Engineer: The target is subunit IIA of a PTS sugar transporter from Aerococcus, and the site spans several helices and loops.

Target sequence: MSHTDTSLINFENVYISQAETSEQVLIEIGQQLEQKGLVKEAFIDNILERERNYPTGLDLQVVNPKYGNIAVPHTEGEFVNTTQIIPVKLLQPVSFNNMIQPKMSLEVSILFMILNNDPEEQSQILAQIMDFINNLDEDEAIKMFESTTKELFYQIIEGKL

Starting 63-residue minibinder: MTREERKEIYELIYEFFKEAANMTKEEIRERIKEIVEELKEKGFDELDFEYLFEPLAYWLLSP

Computed backbone of the complex, before any changes:
């Protein structure tokens, strides 16, 4: 379990968003990350292009029919200055395409944006997100998908990623 | 794809990423080839291979 000496989640980088489209939320959050120096100026254009070409939506109803869906947007490490996960709670469903059926849309309510500039970490980060989802207690997962504040959202996630 | 097929592929992706955490890039490359062959034997469409395989390959094999 998380030892926390290399926590991937920072409360300062947990977001709540009212965006209505995938493009809007990726631009909104990308601008925040750029302002904080966590990503480079080309990050936004590249994560938008990658999401368009290689969608990251995951249908979590195959895990539990009561769950919402997530996406894990990411781009190449050359556009990123750190390794961390950026949780984003969407206050309304936003359409992302399904990773395994790229022409099919999913209603997404949470993003776990992946920032990674360490090649040795690439395989572990998505596995950690999927481990977190697959092992989260059902009642805690429902609270996570229903959360509307960064404090509650972070509280459920911290220590488990 | 049916619901059962979507669940099977979700579990395959999950298990692959757990394995990959302890593999070299060369081992990952070989494992991806095995996964592609397994999917072909199960009758998955070649176009689905392209979309499924590219995110896996890009994420793990990028320089």

Analyst: All structures here are modeled, and every binding outcome is predicted from them rather than measured.

Engineer: Take the binder edit tyrosine 10 to glutamate. The tyrosine touches target Leu60, Val62, Val63 and Met130 and hydrogen-bonds to Asn134.

Analyst: That variant ranks far worse, with no reliable pose. A charge probably suits this greasy patch poorly.

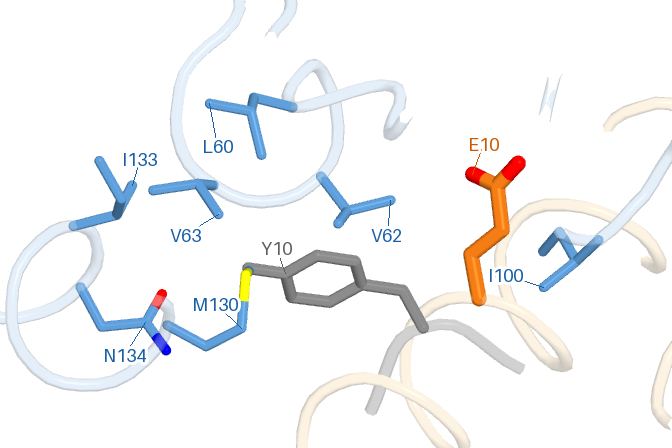
Tyrosine 10 to glutamate near target Val62 and Met130, with the old side chain gray, the new orange and target residues blue. Throughout, dashed lines are the polar contacts of just the one model drawn; the discussion ignores those that don't recur across predictions.

Engineer: What about tyrosine 10 to histidine, tyrosine 14 to tryptophan and tyrosine 58 to leucine? They start out hydrogen-bonded to target Asn134, Asp131 and Glu76, respectively.

Analyst: Together they are expected to hurt. The binder's placement becomes uncertain, and no single edit can be blamed.

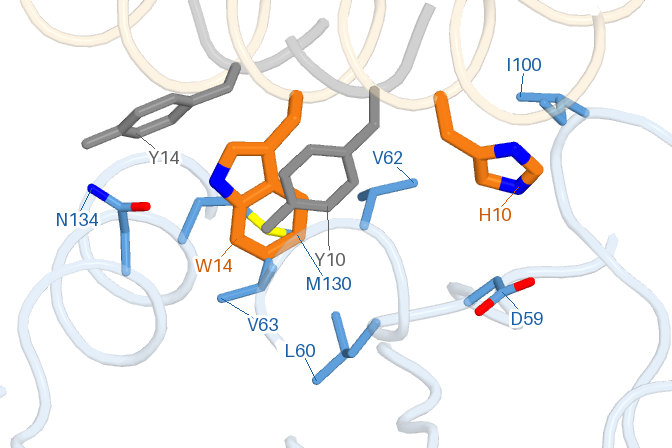
Tyrosine 10 to histidine and tyrosine 14 to tryptophan near target Val62 and Met130.

Engineer: Lysine 18 to arginine, with tyrosine 51 to histidine? The lysine grazes target Ala127 and Asp131; the tyrosine rests against Pro102.

Analyst: This ranks far better and becomes the working design. Arginine lies against target Met130, Asp131 and Asn134, while histidine keeps Pro102. Arginine's broad, charged tip may cover that helix better, though neither edit is isolated.

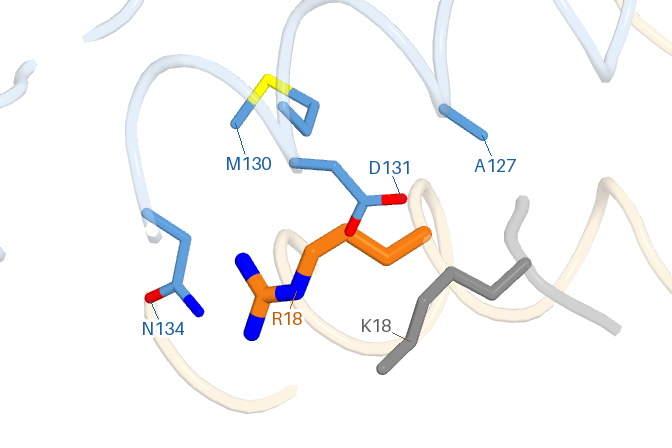
Lysine 18 to arginine near target Met130, Asp131 and Asn134.

Engineer: Leucine 12 to lysine, proline 55 to serine and tyrosine 58 to tryptophan? Leucine has no lasting contact, proline brushes target Tyr54, and tyrosine meets Arg50 and Glu76.

Analyst: They are expected to help greatly, and all three carry forward. Tryptophan spans target Arg50, Tyr54, His74, Thr75 and Glu76, hydrogen-bonding to His74. Serine makes only glancing contact and lysine nothing steady. The larger ring plausibly fills the site better, but credit belongs to the set.

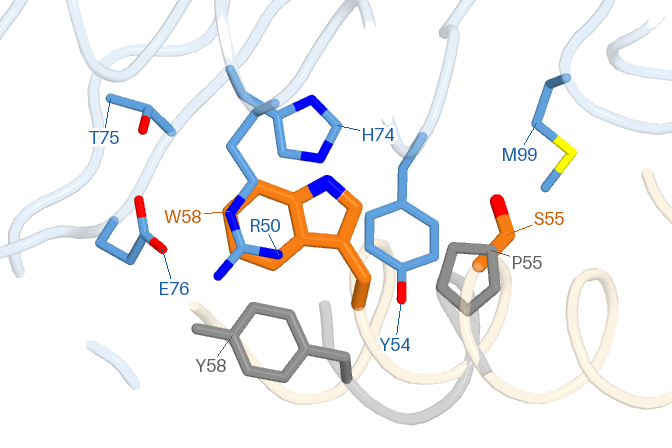
Tyrosine 58 to tryptophan and proline 55 to serine near target Tyr54 and His74.

Engineer: Tyrosine 10 to glutamine, phenylalanine 17 to methionine and leucine 60 to isoleucine? Tyrosine now hydrogen-bonds to target Asn98 and Gln101; the others both touch Leu126.

Analyst: The variant ranks worse. Glutamine loses both bonds, while the other two keep their partners. Their altered shapes may matter too, so the cause is unresolved.

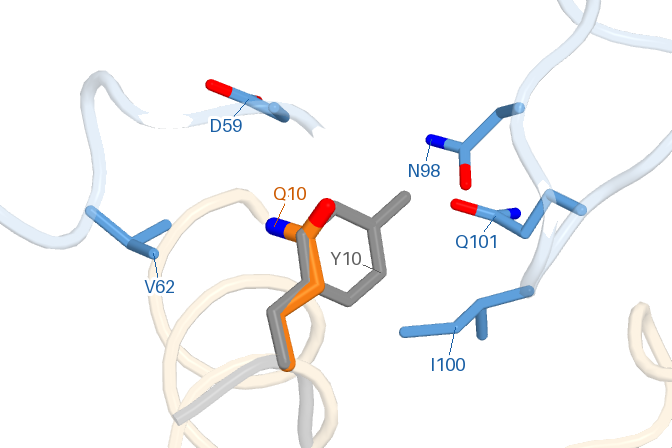
Tyrosine 10 to glutamine near target Asn98 and Gln101.

Engineer: And tyrosine 10 to tryptophan alone, from those same contacts?

Analyst: It is expected to hurt badly. The ring shifts toward target Leu60, Met130 and Asn134, and binder Tyr14 loses its bond to the backbone of target Asp59. The extra bulk seems to disturb the helix's seating.

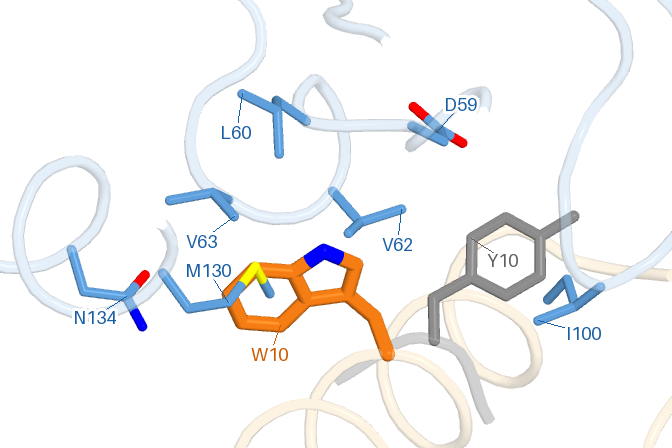
Tyrosine 10 to tryptophan near target Leu60, Met130 and Asn134.

Engineer: Tryptophan 59 to methionine? That ring contacts target Thr56, Leu58, Val72, His74, Met99 and Leu126.

Analyst: This ranks better and joins the working design. Methionine keeps all but Leu58 and His74, and binder Lys25 gains a salt bridge to target Glu120. A flexible chain may settle more easily into this largely hydrophobic pocket.

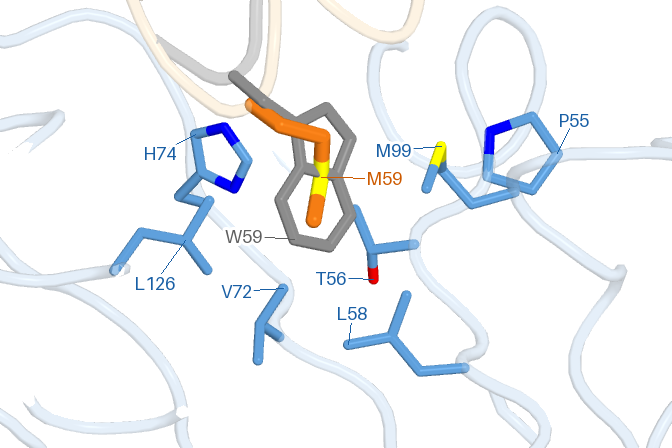
Tryptophan 59 to methionine near target Val72, Met99 and Leu126.

Engineer: Arginine 18 to serine, plus glutamate 54 to tryptophan? Arginine covers target Met130, Asp131 and Asn134; glutamate hydrogen-bonds to target Tyr54.

Analyst: The pair ranks far worse and yields no dependable pose. Losing either interaction could be responsible.

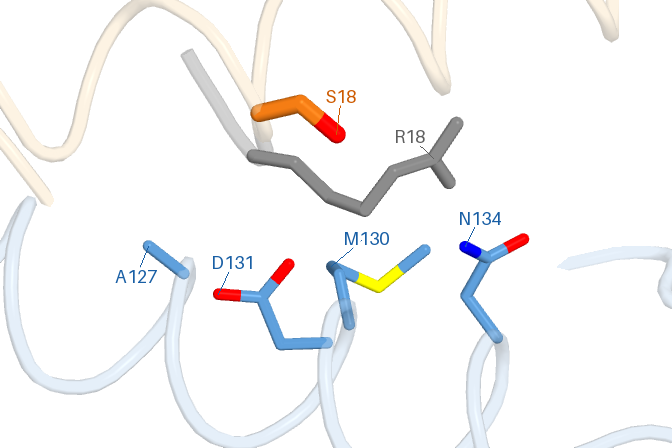
Arginine 18 to serine, overlaid on the earlier pose, near target Met130 and Asp131.

Engineer: Tyrosine 10 to histidine, methionine 59 to alanine and leucine 60 to threonine? Tyrosine bonds to target Asn98 and Gln101, methionine occupies the Val72 pocket, and leucine touches Ser123 and Leu126.

Analyst: The ranking is about level, so the working design stays. Packing shrinks, but histidine bonds to target Asn98, and backbone bonds to Gln122 and Ser123 survive, which may suffice.

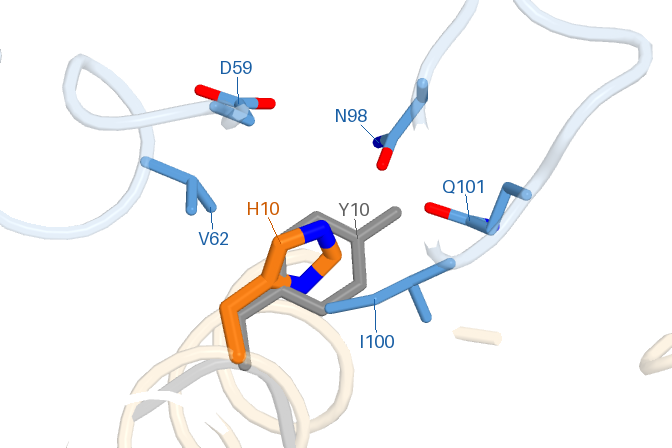
Tyrosine 10 to histidine near target Val62 and Asn98.

Engineer: Glutamate 11 to valine, tyrosine 14 to phenylalanine and methionine 59 to alanine? Glutamate skims target Val62 and Val63, tyrosine bonds to Asp59's backbone, and methionine sits in its pocket.

Analyst: Little change is expected, and none is kept. Valine remains peripheral and alanine retains target Met99. Phenylalanine loses the bond but still lies against Leu58, Val63 and Met130, suggesting the ring matters more than its hydroxyl.

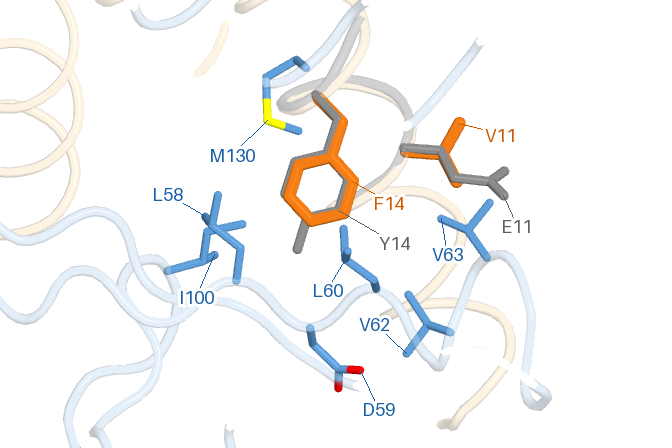
Tyrosine 14 to phenylalanine and glutamate 11 to valine near target Asp59 and Val63.

Engineer: Lysine 7 to glutamate, leucine 56 to arginine and serine 62 to glutamate? The originals touch target Val62, Met99 and Gln122, respectively.

Analyst: These are expected to hurt considerably. Arginine reaches target Tyr54 and Met99's backbone, while binder His51 loses its hold on target Asn53, Tyr54 and Pro102. Arginine may crowd it out, although the charge reversal at binder position 7 or the contact lost at 62 could contribute.

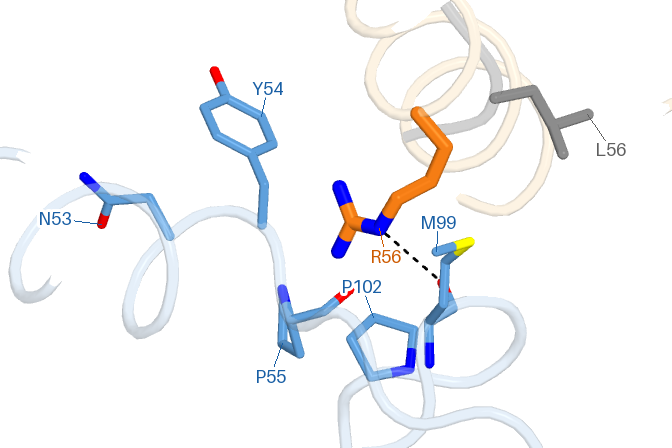
Leucine 56 to arginine near target Tyr54 and Met99.

Engineer: Tyrosine 10 to valine, with serine 62 to glycine? Tyrosine contacts target Asp59, Val62, Asn98, Ile100 and Gln101; serine meets Gln122.

Analyst: It ranks about the same and is set aside. Valine keeps only target Val62, and glycine hardly reaches Gln122. New contacts from binder Arg3 and Ile9 may compensate, so the tyrosine's hydrogen bonds look dispensable.

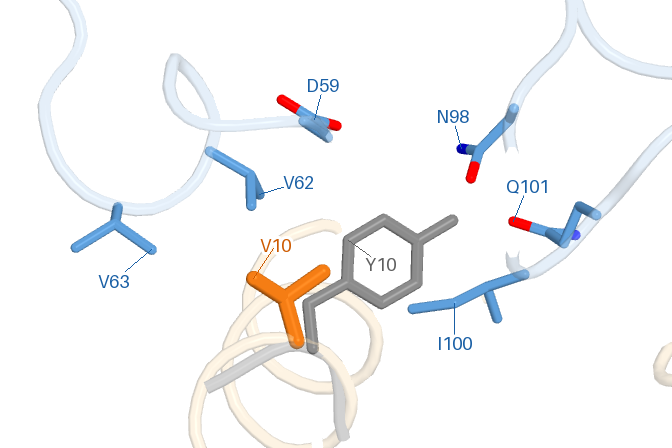
Tyrosine 10 to valine near target Val62 and Ile100.

Engineer: Lysine 7 to arginine? The lysine leans on target Val62.

Analyst: Neither help nor harm is expected, so lysine stays. Arginine bonds to that valine's backbone instead, apparently an even trade.

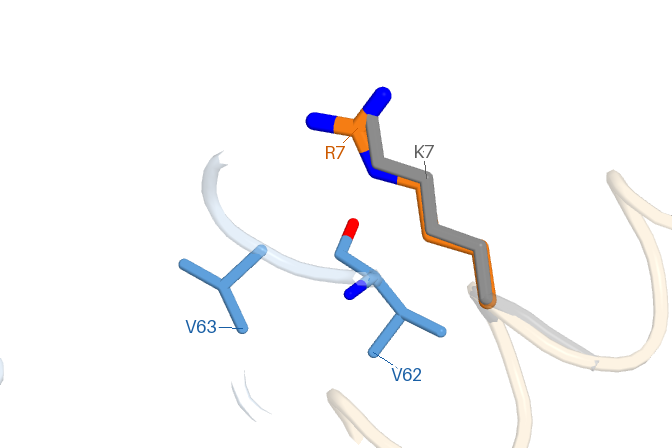
Lysine 7 to arginine near target Val62 and Val63.

Engineer: Glutamate 54 to arginine, with methionine 59 to alanine? Glutamate bonds to target Tyr54, and methionine fills the Val72 pocket.

Analyst: This ranks far worse, without a trustworthy pose. Since that alanine is tolerated in other combinations, the charge reversal is the likelier cause.

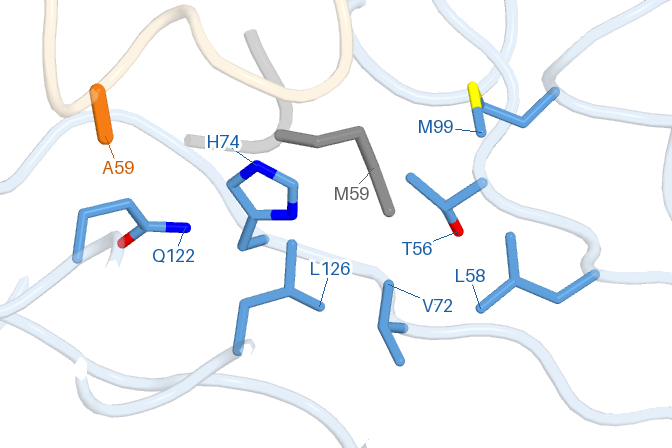
Methionine 59 to alanine, overlaid on the earlier pose, near target Val72 and Met99.

Engineer: Isoleucine 28 to valine and leucine 56 to isoleucine? The former just reaches target Ser123; the latter touches Met99.

Analyst: The ranking hardly moves, and neither is adopted. Both lose steady contact with the target, so those contacts probably contribute little.

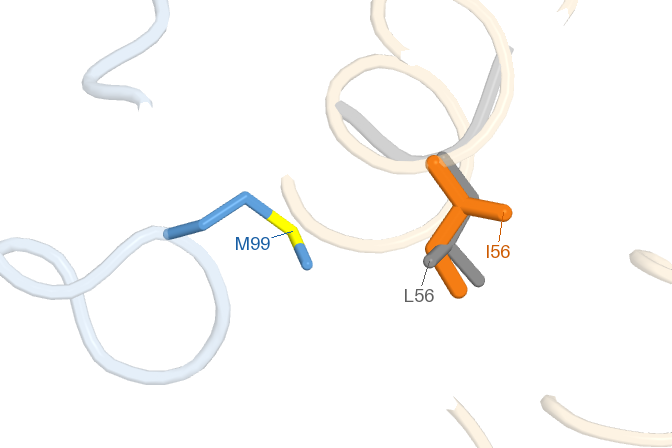
Leucine 56 to isoleucine near target Met99.

Engineer: Arginine 18 to alanine, glutamate 54 to phenylalanine and proline 63 to serine? Their target partners include Asp131, Tyr54 and the Gly77 backbone, respectively.

Analyst: The combination is expected to hurt severely. Alanine and phenylalanine make no stable contacts, and serine only faint ones. Loosening three attachments together likely explains it.

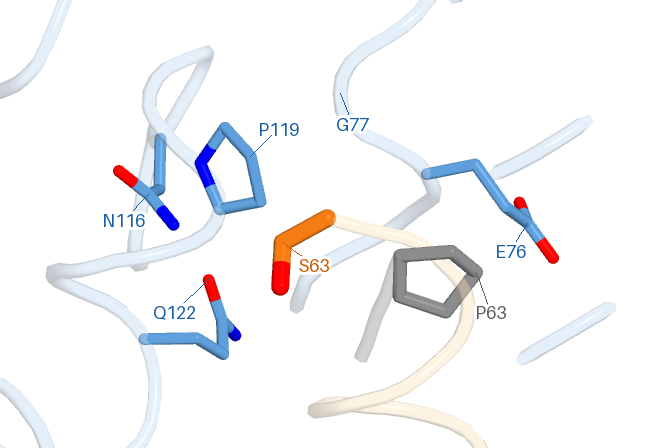
Proline 63 to serine near target Gly77 and Gln122.

Engineer: Arginine 18 to valine, with leucine 52 to asparagine? Arginine lies along target Met130, Asp131 and Asn134, and leucine against Ile100.

Analyst: That ranks worse. Valine misses target Asn134, and asparagine trades packing for a bond to Ile100's backbone. Shorter reach or lost hydrophobic contact could account for it.

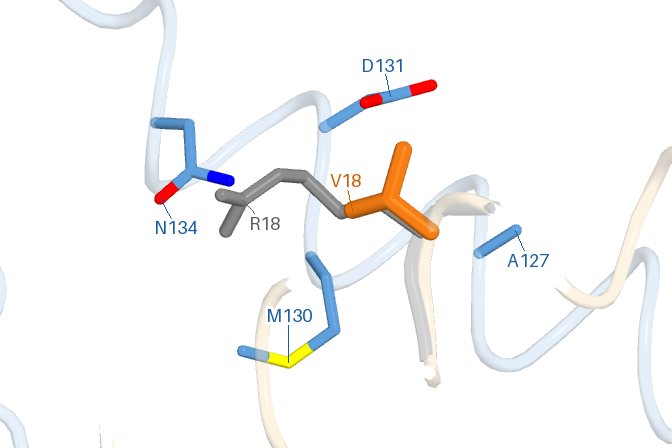
Arginine 18 to valine near target Met130, Asp131 and Asn134.

Engineer: Leucine 47 to phenylalanine? This loop residue touches target Gln101.

Analyst: It ranks essentially level and is left out. The ring adds target Ile100, perhaps offset by binder Ser55 losing target Met99.

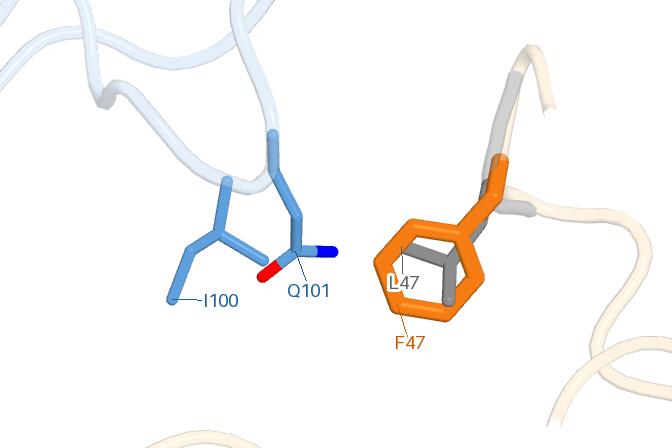
Leucine 47 to phenylalanine near target Ile100 and Gln101.

Engineer: Which design ranks best overall?

Analyst: The one carrying Lys12, Arg18, His51, Ser55, Trp58 and Met59, which ranks far better than the start.

Its sequence: MTREERKEIYEKIYEFFREAANMTKEEIRERIKEIVEELKEKGFDELDFEHLFESLAWMLLSP

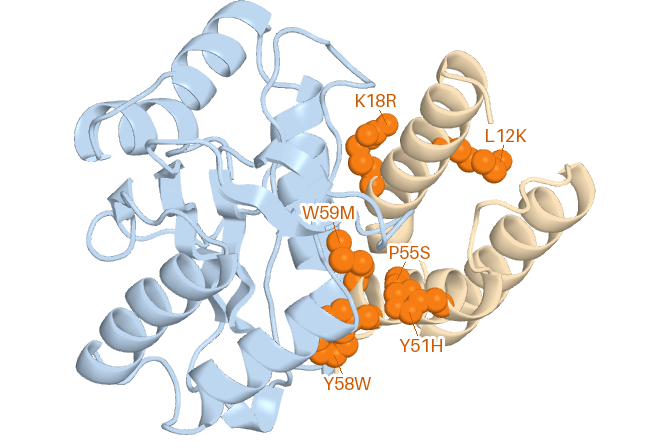
The final complex, with the target pale blue, the binder pale orange and side chains changed from the start as orange spheres.

Engineer: So what does this target want from a binder?

Analyst: On the binder's first helix, the predictions favor arginine at 18 against target Met130, Asp131 and Asn134, and tyrosine or phenylalanine at 14. Binder position 10 accepts tyrosine and, in combinations, histidine or valine.

On the third helix, they favor tryptophan at 58 beside target His74, methionine over tryptophan at 59, and glutamate at 54 and histidine at 51 beside target Tyr54. Of those four, only position 59 is supported by an isolated edit.

They argue against glutamate or tryptophan at binder position 10 and, from combined edits, against shortening Arg18, replacing Glu54 with an aromatic or positive side chain, or putting arginine at 56.